An antibody Fv against a GntR family regulator

A protein surface rich in glutamate and lysine poses a double problem: its charges need partners to replace the water that binding removes, while the hydrocarbon beneath them needs nonpolar cover. The target here, a GntR family transcriptional regulator from the Terrabacteria group, presents such a surface along a helix and the neighboring loops and strands. All structures and outcomes described are computed, not measured, and rest on an assessment of the modelled interface.

Target sequence: MKQSLDHQRPIFQQIKETIEENILNDAFPEEERVPSTNEFAKMYRINPATAAKGINQLVDHGILYKKRGIGMFVCAGAKEVLLTQRKEEFYNRFIVPLKKEAQHLGITVNELKELLDKGEIK

Starting heavy and light variable domains: VH: QVQLQQSGPRLVRPSQTLSLTCAISGDSINNLRIFWSWIRQSPSRGLEWLGRTSRFGRSDNKYAVSVESRITVNPDTSRNQFTLQLNSVTPEDTALYYCARTNVDPGGLFLFDYWGQGTLVTVSS VL: QSALTQPASVSGSPGQSITISCTGTSSDIGRHNFVHWYQQHPDKAPKVLLYEVNKRPSGVSSRFSGSKSGNTASLTISGLQAEDQADYHCQSYDSSRGYVFGGGTKLTVL

Predicted starting complex, target first:
């Protein structure tokens, strides 16, 4: 779980990302409770309305659900949905532009595969 | 319309590898929101999910514990199909094998919405 | 054997209502609403009948309905007809075991 916020990015987005990360790494299991809007606001010392904005987006996207005033819970299947969304974004944000730029530079698909195989991630 | 067409041998000898292919029409193996599975059916065990794959292959692969040491499911993106390989078969692997599709849209998670026609595979000497 | 428990057979007369049960655990049927039902006629592949407990795909008669309570899901067929004679399979999902099926129920229309 992140300990501090990046003041250069919207705080509600960082709350959303923190919850997503904890779902993906199983710190927030499916069908189990996550911290409430007020608990997040207290934990990060932010306005509850800001925390609510991030949490409500996850509710709107079928990742969290509210249980009558008991709290917020991770939807069943949320990890699969979130992983799929992240992989789709990965493909569209990185792979598609990579292939387009390679084509522009005259790099063949086979050459691109070789670059990836020999490249190091640092 | 999505259709799944299976092919492969119907008789396999013990200790050999069972190999089946599922050809896809009306959809694409490259669909980023779809998983492709193999399921088998026998009188003693009923329907039994074996494993799944996706466009992303290994990172999305999941296998049933009962066969995980012997099974490989792979996409074949160039031919719009996916395959099953089940190693070291015994007569207990005799079953009717199906390929099937799932999507990950919230309105149908973990649902097998399209099935192949089935292939009866007999494992016998 | 099967991860979910169904009766092996159920019978009913035309016009009656019958119910097929499917019992799992707190890690599958008891945890979420991913409970799906398939109808399988002889020599045919399974076909979606209901999904997410009680949702009907287009083309499925409203005579088929579903419910769940605790770890048990139920398929109810009202106004039983001869063409309903088939095998019925329930299915759910468990994060550690993956996709899990019942043993199947053979419905006989008398």
């Amino acid at each position: 779980m992140k300990q501090s916020l990046d003041h250069q990015r919207p705080i509600f987005q960082q709350i959303k990302e923190t919850i997503e990360e904890n779902i993906l790494n199983d710190a927030f299991p499916e069908e189990e409770r996550v911290p409430s809007t007020n608990e997040f606001a207290k934990m990060y010392r932010i306005n509850p309305a800001t925390a609510a904005k991030g949490i409500n987006q996850l509710v709107d996207h079928g990742i969290l659900y509210k249980k009558r005033g008991i709290g917020m819970f991770v939807c069943a299947g949320a990890k699969e949905v979130l992983l799929t969304q992240r992989k789709e974004e990965f493909y569209n944000r990185f792979i598609v532009p990579l292939k387009k730029e390679a084509q522009h530079l005259g790099i063949t698909v086979n050459e691109l595969k070789e670059l990836l195989d020999k490249g190091e991630i640092k | 319309q999505v259709q799944l067409q299976q092919s492969g041998p119907r008789l396999v000898r013990p200790s050999q590898t069972l190999s089946l292919t599922c050809a896809i029409s009306g959809d694409s193996i490259n669909n980023l929101r779809i998983f492709w599975s193999w399921i088998r059916q026998s009188p003693s065990r009923g329907l039994e999910w074996l494993g799944r794959t996706s466009r992303f292959g290994r990172s999305d692969n999941k296998y049933a514990v009962s066969v995980e040491s012997r099974i490989t499911v792979n996409p074949d993106t160039s031919r719009n199909q996916f395959t099953l390989q089940l190693n070291s078969v015994t007569p207990e692997d005799t079953a009717l094998y199906y390929c099937a599709r799932t999507n990950v849209d919230p309105g149908g998670l973990f649902l097998f919405d399209y099935w192949g026609q089935g292939t009866l595979v007999t494992v016998s000497s | 054997q099967s991860a979910l428990t169904q009766p092996a057979s159920v019978s009913g007369s035309p016009g009656q209502s019958i119910t097929i049960s499917c019992t799992g655990t707190s890690s599958d049927i008891g945890r979420h609403n991913f409970v799906h039902w398939y109808q399988q006629h002889p020599d045919k592949a399974p076909k979606v009948l209901l999904y997410e407990v009680n949702k009907r795909p287009s083309g499925v008669s409203s005579r088929f309905s579903g419910s769940k309570s605790g770890n048990t899901a139920s398929l109810t067929i009202s106004g039983l007809q001869a063409e309903d004679q088939a095998d019925y399979h329930c299915q759910s999902y468990d994060s550690s075991r993956g996709y899990v099926f019942g043993g199947g129920t053979k419905l006989t229309v008398l």

Numbering is sequential along each chain. Binder residues are marked heavy or light, and all others belong to the target. Each variant is made from the reference, the best design so far.

The first variant has glycine in place of heavy Arg33, threonine in place of heavy Phe56 and valine in place of heavy Ser59. The arginine forms a salt bridge with Glu88, the phenylalanine lies against Lys87, and the serine hydrogen-bonds to that lysine. According to the prediction, this variant binds far worse than the reference. No reliable bound arrangement emerges, plausibly because two adjacent target charges lose partners at once.

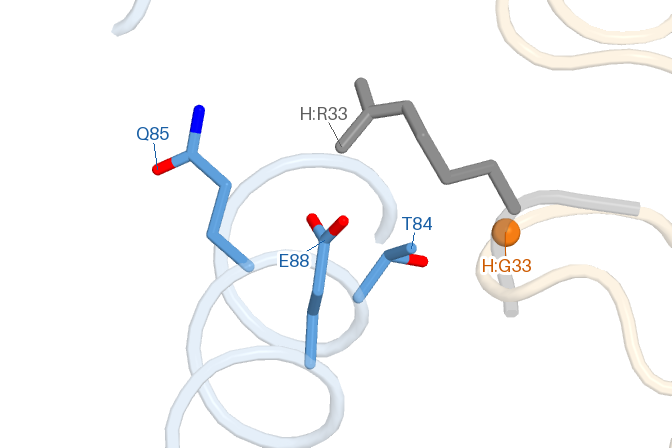
Glycine in place of heavy Arg33, overlaid on the reference pose near Thr84, Gln85 and Glu88, with the old residue gray, the new orange and the target blue. Each close-up shows one of several predicted models, with close polar atoms joined by dashes; only those that persist from model to model count as bonds in the text.

The next has phenylalanine in place of heavy Leu32, which touches Glu88 and Tyr91, and glutamate in place of heavy Gly108, which has no lasting contact. The computed result is tighter binding, and this becomes the reference. The ring meets the same two residues and may cover them more fully, although heavy Arg55 loses its hydrogen bond to Tyr91. Neither mutation can be credited alone.

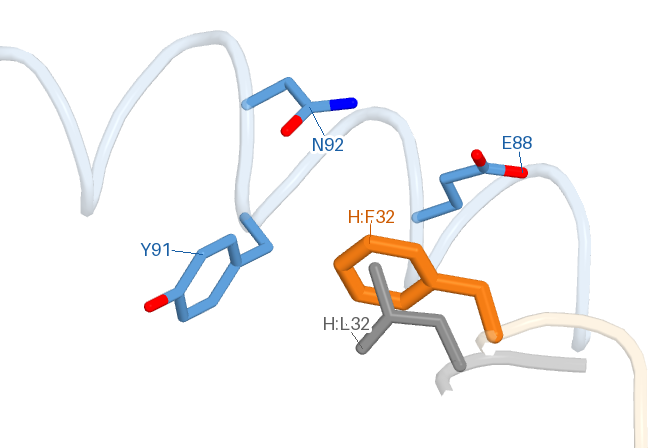
Phenylalanine in place of heavy Leu32, with Glu88, Tyr91 and Asn92.

Another variant has valine in place of heavy Ile34, glutamine in place of light His32 and tyrosine in place of light Phe34. The isoleucine makes no stable contact; both light residues rest on Ala76, and the phenylalanine also on Gly77. In silico, these mutations should raise affinity, and all are kept. Glutamine and tyrosine each hydrogen-bond to the Ala76 backbone, and the glutamine also reaches Tyr65. Small residues leave a backbone accessible, which may explain why polar partners suit this loop.

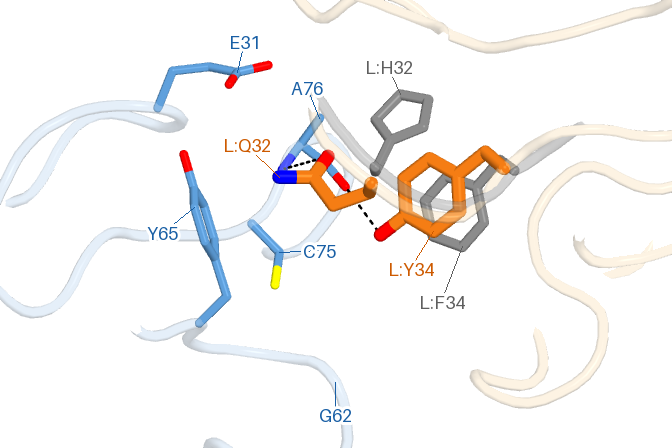
Glutamine and tyrosine in place of light His32 and light Phe34, the old binder overlaid on the new pose, with Glu31, Gly62, Tyr65, Cys75 and Ala76.

Valine in place of heavy Phe56 comes next, with valine in place of light Asp28 and glutamate in place of light Arg97. Only the phenylalanine has a steady partner, Lys87. The combination is predicted to weaken binding greatly. The complex cannot be modelled with confidence, so loss of cover over the lysine is only a possible cause.

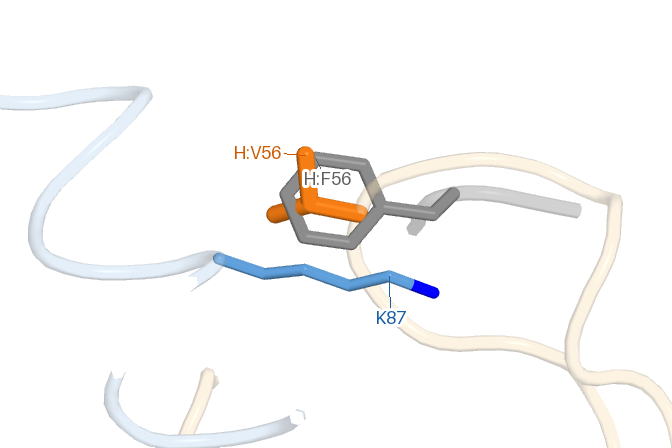
Valine in place of heavy Phe56, overlaid on the reference pose beside Lys87.

The following variant has leucine in place of heavy Phe56, histidine in place of heavy Phe110 and leucine in place of light Arg31. The original residues meet Lys87, Gly77 and Glu31 respectively, the arginine through a salt bridge. The computed verdict is strongly detrimental. No dependable pose is found; altering two nonpolar contacts while removing a charge pair may be too much to absorb.

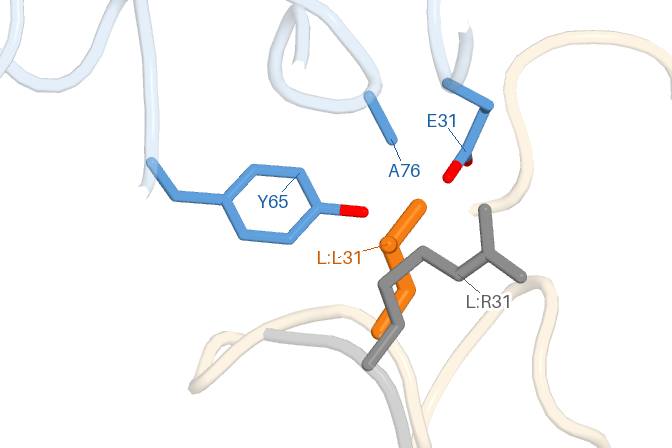
Leucine in place of light Arg31, overlaid on the reference pose near Glu31, Tyr65 and Ala76.

Lysine in place of heavy Asn31, which has no regular partner, is then paired with valine in place of heavy Phe56, the neighbor of Lys87. According to the prediction, the variant binds far worse than the reference. Valine only grazes the lysine, and heavy Arg55 leaves Tyr91. A short, branched side chain probably reaches the lysine's methylene groups less readily than a ring does.

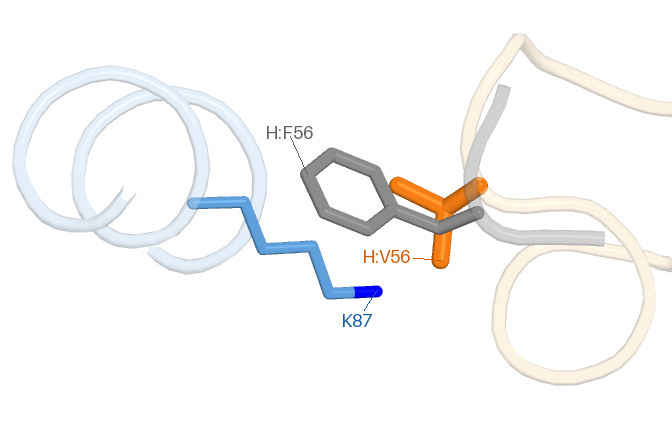
Valine in place of heavy Phe56, with Lys87.

Next come serine in place of heavy Arg33, glutamate in place of heavy Asp60 and phenylalanine in place of light Tyr34. In the reference, the arginine brushes Thr84, Gln85 and Glu88, the aspartate pairs with Lys87, and the tyrosine bonds to the Ala76 backbone. The computation gives much weaker binding. There is no trustworthy structure to explain it, but the tyrosine hydroxyl is gone, and the longer acid may fit the lysine poorly.

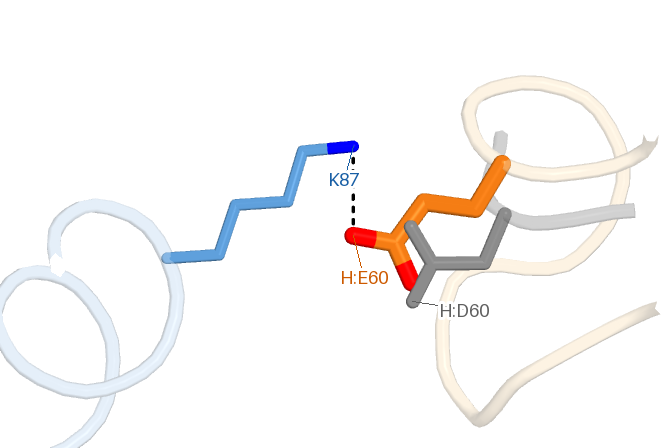
Glutamate in place of heavy Asp60, with Lys87.

Leucine in place of heavy Phe32, histidine in place of light Gln32 and phenylalanine in place of light Tyr34 restore three starting residues. The outgoing heavy residue covers Glu88 and Tyr91, and the light pair bond to the Ala76 backbone. In silico, the reversal should lower affinity sharply. The restored residues still touch those three partners, but the backbone hydrogen bonds and the glutamine's contact with Tyr65 vanish. This supports the value of the three replaced residues as a group.

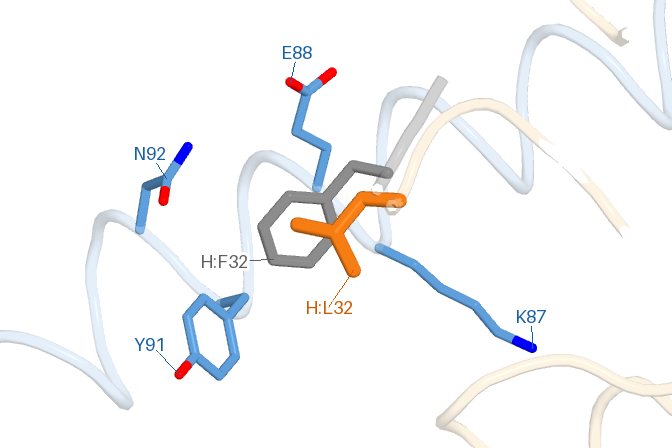
Leucine in place of heavy Phe32, with Lys87, Glu88, Tyr91 and Asn92.

A further variant has lysine in place of heavy Asn31, valine in place of light Asp28 and alanine in place of light Asp94. None of the old residues touches the target consistently. The set improves predicted binding and becomes the reference. The alanine skims Glu31, while the other two make no steady contact. Nearby, light Ser27 meets Glu31 and the light Gly30 backbone bonds to Tyr65, whereas light Arg31 loses its salt bridge and light Gln32 its bond to Ala76. Removing carboxylates may ease repulsion from Glu30 and Glu31, though the contacts alone do not explain the gain.

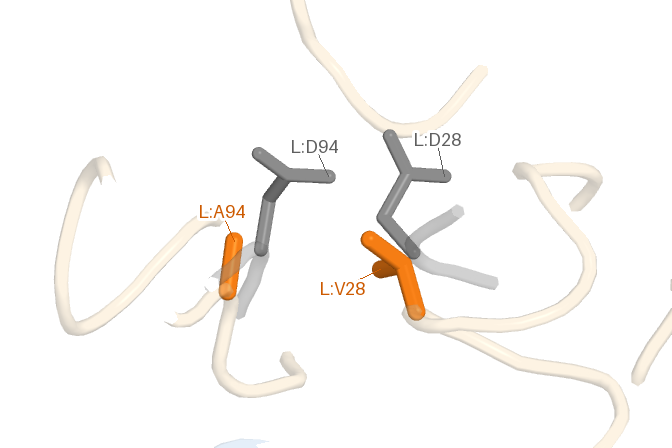
Alanine in place of light Asp94 and valine in place of light Asp28, with no target residue near enough to draw.

On this reference, valine in place of heavy Phe56, still against Lys87, is joined by lysine in place of light Gly98, which lacks a steady contact. The modelled effect is strongly detrimental. Valine scarcely reaches Lys87, heavy Ser59 loses its hydrogen bonds to it, and heavy Lys62 loses a salt bridge with Glu80. The ring may help to seat this whole stretch of the heavy chain.

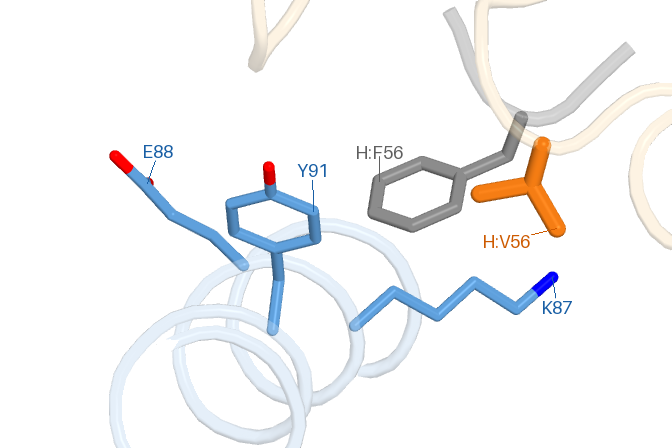
Valine in place of heavy Phe56, with Lys87, Glu88 and Tyr91.

Valine in place of heavy Phe56 is also combined with proline in place of heavy Arg55 and valine in place of heavy Thr102. The phenylalanine rests on Lys87 and the arginine on Tyr91; the threonine has no lasting contact. According to the prediction, the variant binds about as well as the reference, which is retained. Here valine does lie against Lys87, as does heavy Phe32, although the proline has no steady partner and the heavy Ser59 bonds are lost. Proline may reshape the loop to suit a shorter neighbor, but its part is not isolated.

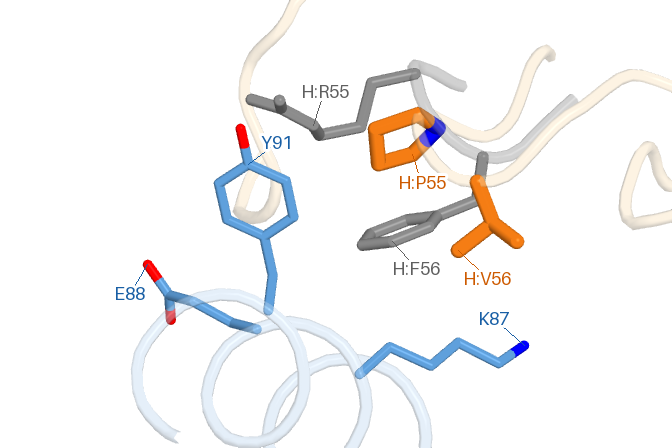
Valine in place of heavy Phe56 and proline in place of heavy Arg55, with Lys87, Glu88 and Tyr91.

Another combination has glutamate in place of heavy Asn30, valine in place of heavy Phe56 and lysine in place of light Gly98. Of the old residues, only the phenylalanine steadily engages the target, at Lys87. Computed binding is much weaker. Valine again hardly meets the lysine, the new glutamate finds no partner, and heavy Lys62 parts from Glu80. Apparently the added acid does not compensate for the other two mutations.

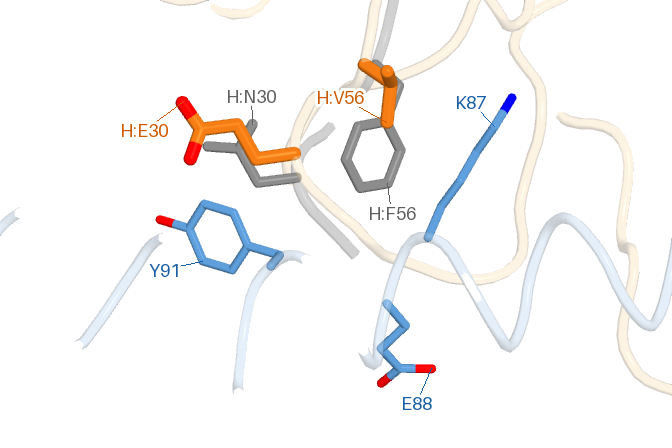
Valine in place of heavy Phe56 and glutamate in place of heavy Asn30, with Lys87, Glu88 and Tyr91.

Alanine in place of heavy Pro106, which touches His61, is tried with arginine in place of light Tyr34, which now rests on Cys75. In silico, the pair should lower affinity. Alanine keeps the His61 contact and arginine bonds to the Ala76 backbone, but light Gly30 and light Arg31 lose their respective contacts with Tyr65 and Phe73. A hydrogen bond from a flexible side chain may not repay the lost packing.

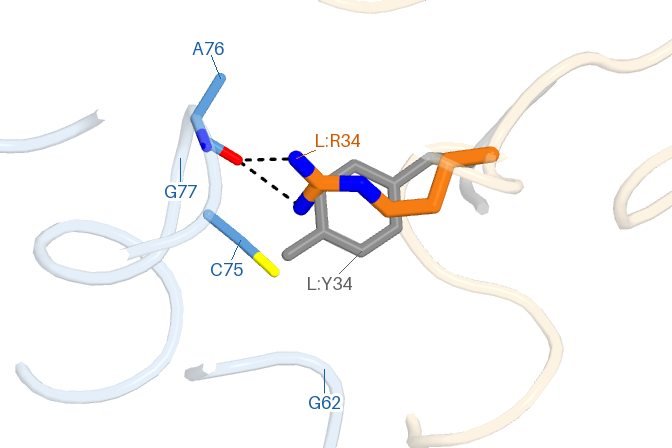
Arginine in place of light Tyr34, with Gly62, Cys75, Ala76 and Gly77.

Glutamine in place of heavy Phe32 is combined with phenylalanine in place of heavy Val104 and alanine in place of light Asn33. The old phenylalanine covers Glu88 and Tyr91, the valine meets Val81 and Thr84, and the asparagine brushes Tyr65. These mutations are predicted to weaken binding. Glutamine only skims Glu88 and Asn92, the new ring lies on Glu80 and Val81, and alanine still brushes Tyr65. Lost cover on Tyr91 and added bulk against the helix may both contribute.

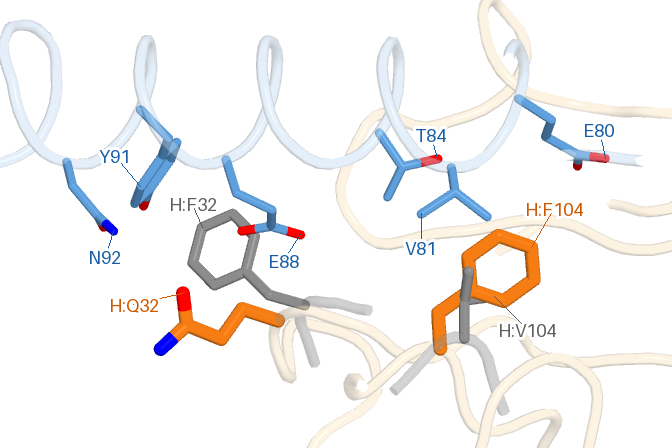
Phenylalanine in place of heavy Val104 and glutamine in place of heavy Phe32, with Glu80, Val81, Thr84, Glu88, Tyr91 and Asn92.

The best design is the ninth variant, predicted to bind far better than the start, with a confidently modelled interface. Its accumulated mutations are Lys31, Phe32, Val34 and Glu108 in the heavy chain, and Val28, Gln32, Tyr34 and Ala94 in the light chain.

Final sequences: VH: QVQLQQSGPRLVRPSQTLSLTCAISGDSINKFRVFWSWIRQSPSRGLEWLGRTSRFGRSDNKYAVSVESRITVNPDTSRNQFTLQLNSVTPEDTALYYCARTNVDPGELFLFDYWGQGTLVTVSS VL: QSALTQPASVSGSPGQSITISCTGTSSVIGRQNYVHWYQQHPDKAPKVLLYEVNKRPSGVSSRFSGSKSGNTASLTISGLQAEDQADYHCQSYASSRGYVFGGGTKLTVL

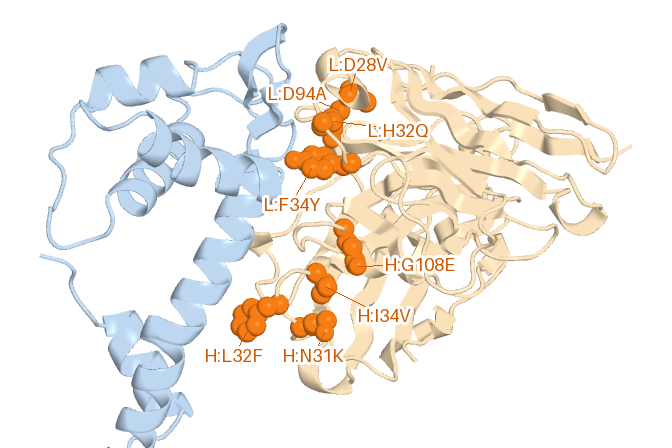
The final complex, with the target pale blue, the binder pale orange and the side chains that differ from the start as orange spheres.

Along the target helix, the predictions favor nonpolar cover combined with complementary charge. Aromatic rings at heavy 32 and heavy 56 cover Glu88, Tyr91 and Lys87, while heavy Val104, Leu109 and Phe110 gather around the target's Val81. Heavy Arg33 pairs with Glu88, heavy Ser59 and heavy Asp60 hold Lys87, and heavy Arg52 and heavy Lys62 balance Glu80. In the light chain, the predictions favor glutamine at 32 and tyrosine at 34, near the target's Ala76 loop, and possibly fewer acids facing its Glu30 and Glu31.

They disfavor removing several charged or hydrogen-bonding partners together, giving up the ring at heavy 32, and shrinking heavy 56, which is tolerated only alongside heavy Pro55 and heavy Val102. Because every variant carries several mutations, these preferences are firmer for the combinations than for any single residue.